Biochemist: The target is Transcriptional regulatory protein, C terminal, from Eubacteriales.

Target sequence: MAILRRVYSPPRQAQLPVFRLGKRVIDLEGSLVRHESAEYPLTAKEHALLLKLYENRNRIVTSDALCQAAWNDDYYGYENTLMVHIRRIREKIEDDPSSPEYLLTVRGLGYKLIVRE

Starting minibinder: QNNPLFEDEDFDFLKDEKSILMFLDEILAMPVGGISGLMYGIIRYLDKKNIKFSEKVYEKMKKVFREGGVEIEKYFEDIMKRLLQ

Structural biologist: All structures and binding outcomes here come from computer predictions, not measurements.

Biochemist: Rate the binder swaps Asp12 to Pro, Ala29 to Leu and Pro31 to Leu: do they help, hurt or make no difference?

Structural biologist: They are predicted to help, and all carry forward. Leu29, in the binder's first helix, keeps the backbone hydrogen bond to target Gly108 and adds contact with target Thr105 and Arg107. Binder Met30 also reaches target Gly110 and Tyr111. Pro12 gives up a salt bridge to target Arg88, but binder Asp10 forms one instead, while Leu31 makes no lasting contact. Better packing may explain the gain, though no swap can be credited alone.

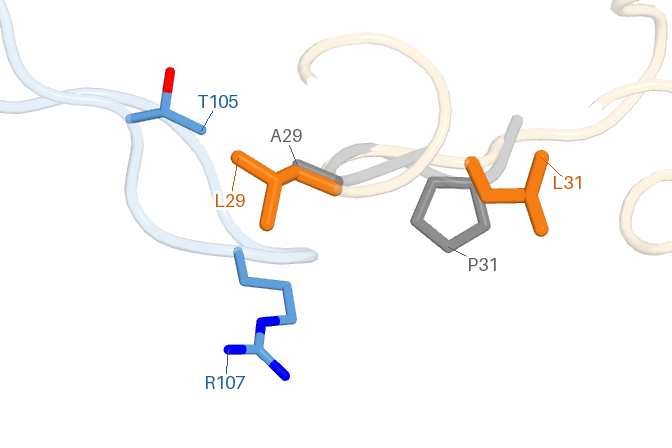
Ala29 to Leu and Pro31 to Leu near target Thr105 and Arg107, with old side chains gray, new ones orange and target residues blue. The close-ups each come from a single predicted structure, whose polar contacts are dashed; the discussion ignores those that don't recur across predictions.

Biochemist: What's the outcome of Pro12 to Asp, Leu29 to Glu and Val70 to Thr?

Structural biologist: A large predicted reduction from the best design so far, with no reliable bound structure. Leu29 lay against target Thr105 and Arg107, while the other two loop residues had no stable contacts. The cause is unresolved.

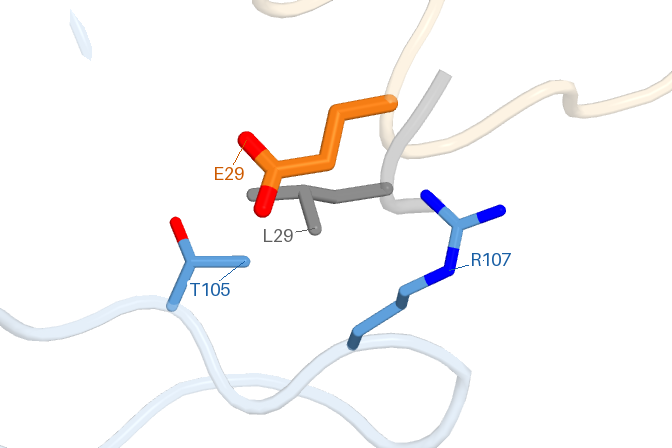
Leu29 to Glu, with target Thr105 and Arg107.

Biochemist: Is binding increased, decreased or unchanged by Phe13 to Glu?

Structural biologist: Sharply decreased in the prediction, which finds no convincing complex. This loop phenylalanine rests against Arg87, Arg88 and Glu91 on a target helix. Nearby arginines might seem to invite an acid, but their long stems probably favor a broad nonpolar ring.

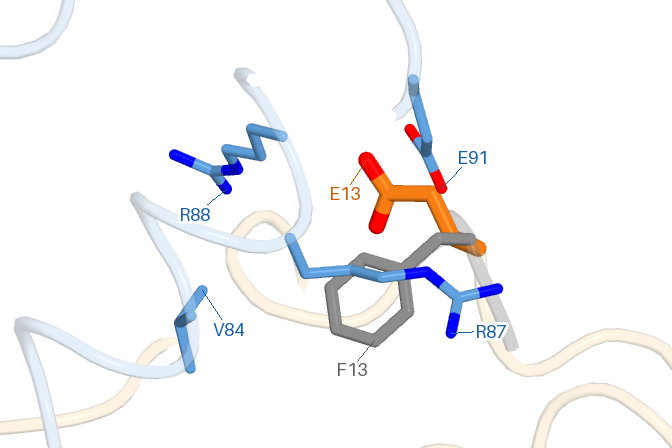
Phe13 to Glu, with target Val84, Arg87, Arg88 and Glu91.

Biochemist: How would you rate Pro4 to Lys, Phe11 to Val and Ile27 to Leu?

Structural biologist: They are expected to hurt badly, leaving the binder's placement uncertain. Loop residues Pro4 and Phe11 only grazed the target, while Ile27 in the first helix sat against target Met83. Altered packing or loop shape could be responsible.

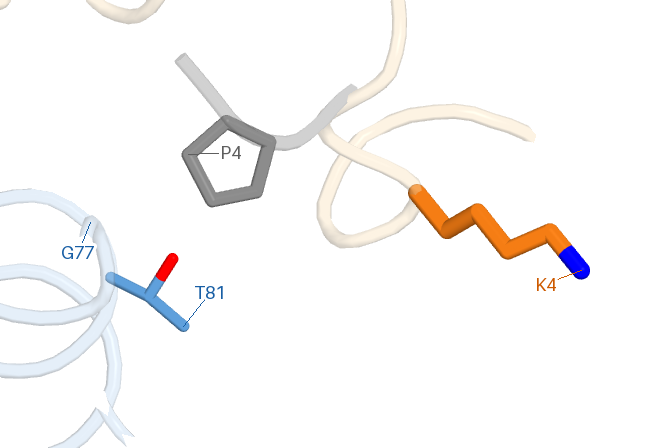
Pro4 to Lys, overlaid on the earlier design's pose, with target Gly77 and Thr81.

Biochemist: What comes of Leu38 to Met?

Structural biologist: A reduction in predicted binding. Leu38, in the second helix, lies against target Asn80. Methionine keeps that contact and reaches target Met83 too, so the contacts don't explain the loss. Its flexibility may be a cost.

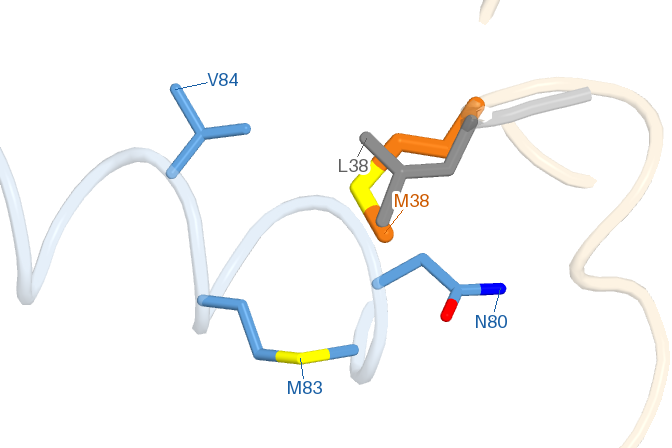
Leu38 to Met, with target Asn80, Met83 and Val84.

Biochemist: Classify the effect of Asn2 to Arg, Leu29 to Tyr and Val32 to Pro.

Structural biologist: Computed binding is decreased, despite new contacts. Arg2 gains a backbone hydrogen bond with target Tyr78, and Pro32 extends its loop's contact from target Glu79 to Asn80 and Met83. Tyr29 still meets target Thr105 and Arg107 but loses the backbone bond to Gly108, and binder Met30 leaves target Gly110. Those losses may outweigh the gains.

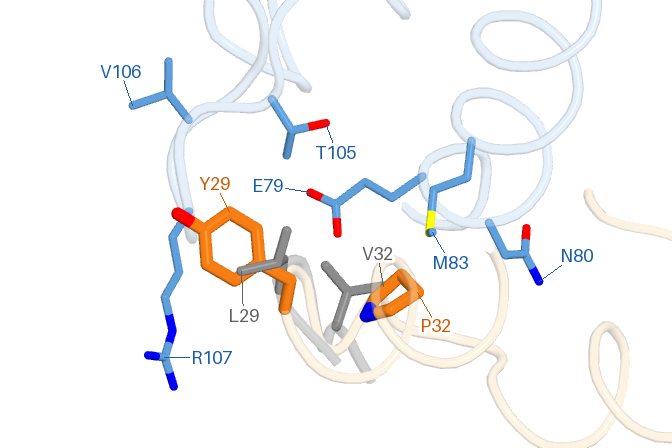
Leu29 to Tyr and Val32 to Pro, with target Glu79, Asn80, Met83, Thr105 and Arg107.

Biochemist: Does Phe23 to Glu help, hurt or do neither?

Structural biologist: It hurts greatly in the model, and no dependable binding arrangement emerges. From the first helix, Phe23 covers target Met83, Val84 and Arg87. A carboxylate would probably pay heavily for shedding water on that largely greasy patch.

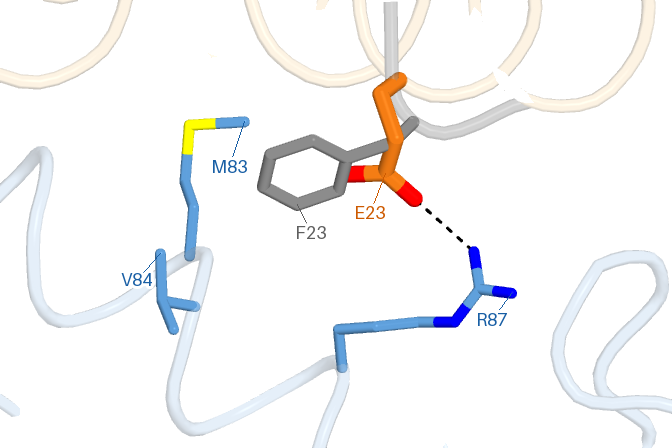
Phe23 to Glu, with target Met83, Val84 and Arg87.

Biochemist: What's the result of Glu26 to Val, Met30 to Asp and Leu38 to Val?

Structural biologist: A steep predicted reduction, without a credible complex. Valine cannot reproduce Glu26's salt bridge to target Arg90 or its hydrogen bonds to Thr105 and Tyr111. Aspartate puts charge where Met30 nestled among target Met83, Thr105 and Tyr111, and Val38 shortens the side chain facing target Asn80. Any of these could contribute.

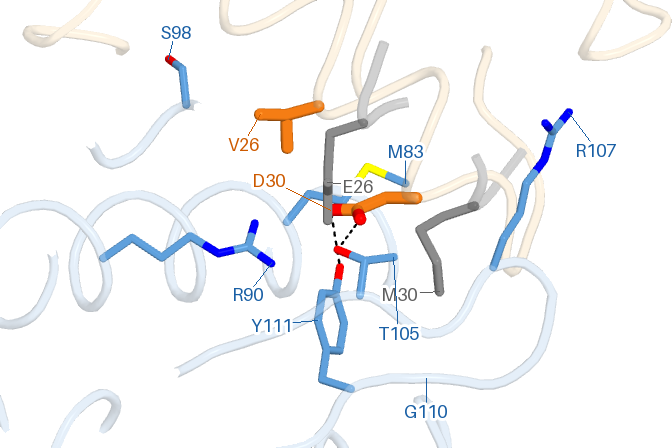
Met30 to Asp and Glu26 to Val, with target Met83, Arg90, Thr105 and Tyr111.

Biochemist: Is binding raised, lowered or unchanged by Met22 to Ser?

Structural biologist: Greatly raised, by prediction, and this mutant becomes the best design so far. Met22, in the first helix, simply leaned on target Ser98. Serine keeps that contact and hydrogen-bonds to both Ser98 and Arg87. Binder Phe13 also gains contact with target Val84, and binder Glu26 with target Met83. A small hydroxyl side chain seems to suit this polar spot and may let the helix settle closer.

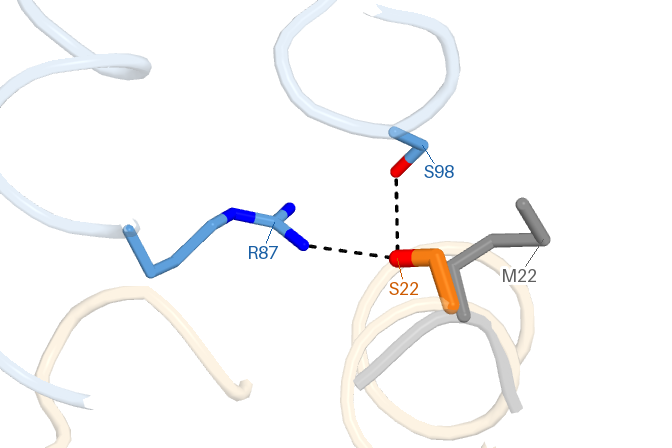
Met22 to Ser, with target Arg87 and Ser98.

Biochemist: Rate Lys18 to Asn.

Structural biologist: Neutral in the prediction, so lysine stays. This first-helix position trades a salt bridge with target Asp96 for a hydrogen bond with Ser98, apparently a fair exchange.

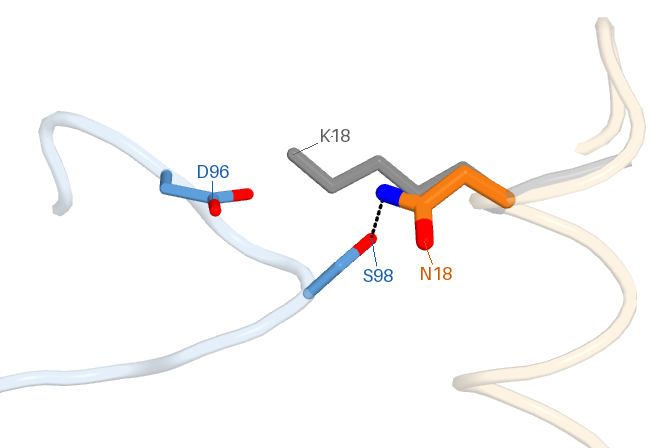
Lys18 to Asn, with target Asp96 and Ser98.

Biochemist: What's the outcome of Asn3 to Asp, Ser19 to Glu and Met30 to Leu?

Structural biologist: A large drop in modelled binding. Position 3 stays clear of the target. Glu19, replacing a lightly touching serine, gains a salt bridge to target Arg87 and a hydrogen bond to Ser98, but approaches the like-charged Glu91. Leu30 keeps most of methionine's contacts but misses target Gly110. Repulsion and poorer fit are both plausible causes.

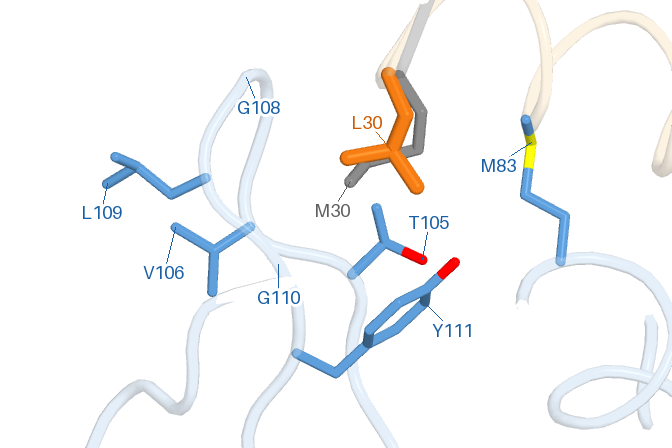
Met30 to Leu, with target Met83, Thr105, Gly108, Gly110 and Tyr111.

Biochemist: Classify Asp10 to Pro, Ser22 to Thr and Ile27 to Ser.

Structural biologist: Predicted binding is strongly decreased, with no trustworthy placement. Proline removes the acid that paired with target Arg88, and Ser27 offers target Met83 less nonpolar surface. Threonine keeps a hydroxyl, but its methyl might crowd target Arg87 and Ser98. Their effects can't be separated.

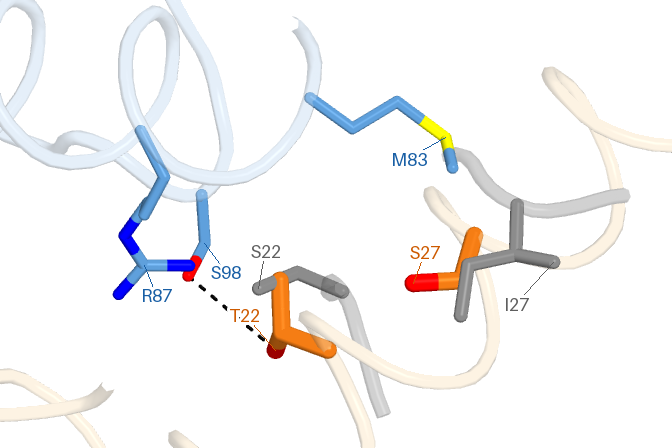
Ser22 to Thr and Ile27 to Ser, with target Met83, Arg87 and Ser98.

Biochemist: Is Ser19 to Pro helpful, harmful or neutral?

Structural biologist: Very harmful, the model suggests. Both residues just brush target Arg87 and Ser98, yet farther along the helix, Leu29 loses its backbone bond to target Gly108 and Met30 loses target Gly110. Binder Pro4 also leaves target Tyr78. Proline lacks a backbone amide hydrogen and may distort the helix, shifting distant contacts.

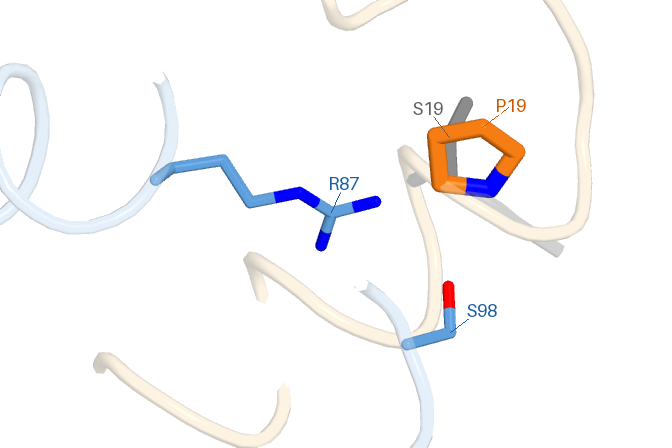
Ser19 to Pro, with target Arg87 and Ser98.

Biochemist: What follows from Pro12 to Leu?

Structural biologist: No meaningful predicted shift, so proline stays. Neither engages the target consistently. Neighboring Phe13 loses contact with target Val84 and Arg88, at little apparent cost.

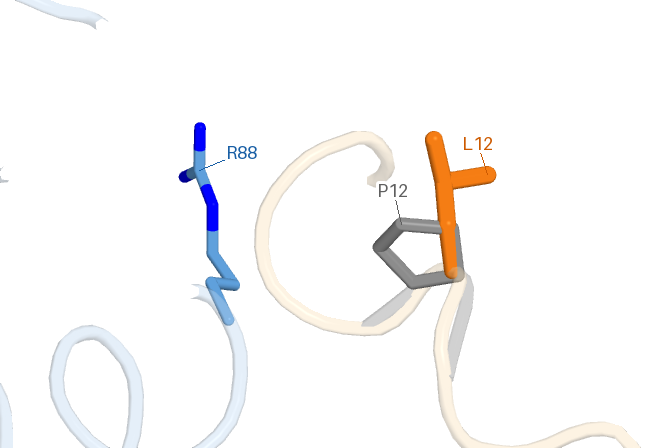
Pro12 to Leu, with target Arg88.

Biochemist: Do Glu9 to Tyr, Gly34 to Gln and Leu38 to Asn increase binding, decrease it or leave it unchanged?

Structural biologist: They decrease it substantially in the prediction. Asn38 gains a hydrogen bond to target Asn80, but Gln34 loses the backbone bond glycine made there, perhaps because the loop needs glycine's flexibility. Tyr9, like the glutamate before it, only skims the target, and neighboring Asp10 loses its salt bridge to target Arg88. No single swap can be blamed.

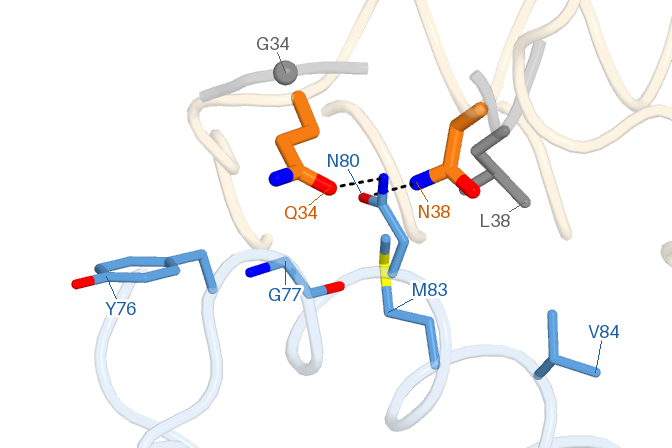
Leu38 to Asn and Gly34 to Gln, with target Asn80, Met83 and Val84.

Biochemist: Rate Asn3 to Pro, Ser19 to Thr and Lys62 to Gln.

Structural biologist: Computed to be neutral, and not carried forward. Position 3, in a loop, and position 62, in the third helix, make no persistent contacts. Thr19 preserves serine's light touch on target Arg87 and Ser98.

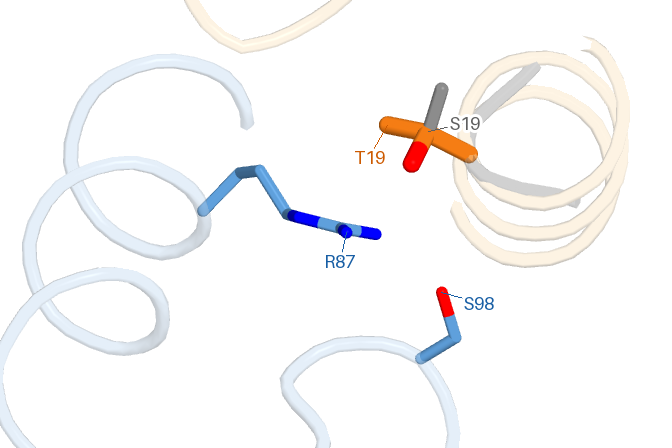
Ser19 to Thr, with target Arg87 and Ser98.

Biochemist: What's the binding outcome of Leu29 to Asp?

Structural biologist: No real change is predicted, so leucine stays. Aspartate loses target Thr105 but forms a salt bridge with Arg107 and keeps the backbone bond to Gly108. Charge pairing seems to substitute for packing, so negative charge here is unlikely by itself to explain the earlier Glu29 mutant.

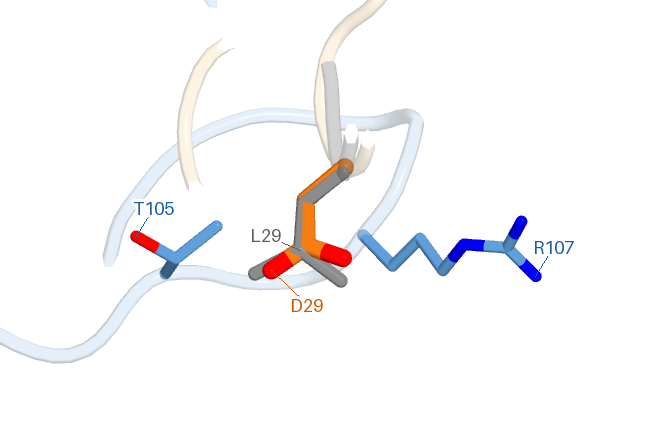
Leu29 to Asp, with target Thr105 and Arg107.

Biochemist: Classify Ile35 to Val.

Structural biologist: Predicted binding is unchanged, and isoleucine stays. Both make only glancing contact with target Asn80 from the second helix, so the missing carbon probably matters little.

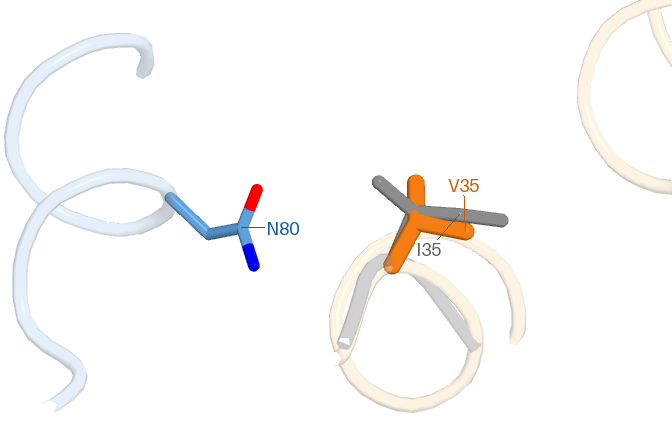
Ile35 to Val, with target Asn80.

Biochemist: Which design is best overall?

Structural biologist: The one combining Asp12 to Pro, Met22 to Ser, Ala29 to Leu and Pro31 to Leu. It is predicted to bind far better than the starting design, with a confidently modelled interface.

Final sequence: QNNPLFEDEDFPFLKDEKSILSFLDEILLMLVGGISGLMYGIIRYLDKKNIKFSEKVYEKMKKVFREGGVEIEKYFEDIMKRLLQ

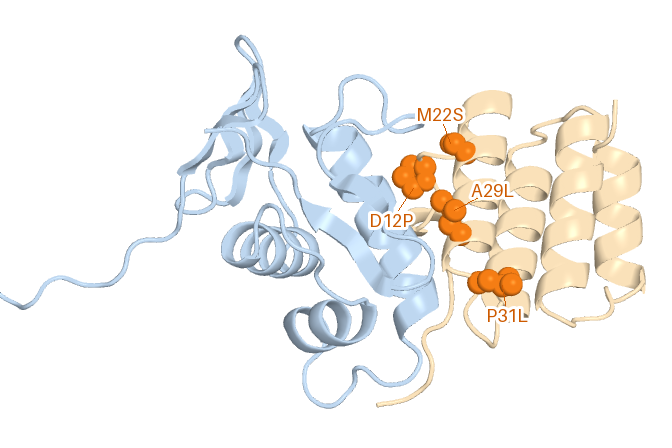
The final complex, with the target pale blue, the binder pale orange and side chains that differ from the start as orange spheres.

Biochemist: What does this target want from a binder?

Structural biologist: The predictions favor nonpolar cover for the target helix bearing Met83, Val84 and Arg87, provided by binder Phe13 and Phe23, with a small hydrogen-bonding serine at 22 beside target Arg87 and Ser98. Leucine is preferred to methionine at 38, against target Asn80. Position 29 accepts leucine or aspartate, both retaining the backbone bond to target Gly108.

Evidence from combined swaps, which is less direct, supports keeping binder Glu26 paired with target Arg90, Asp10 with target Arg88, nonpolar Ile27 and Met30 against target Met83, and Gly34 beside target Asn80. Binder positions 12, 18 and 35 tolerate some change. The predictions argue against glutamate at 13 or 23, proline at 19, and assuming that an added contact means tighter binding.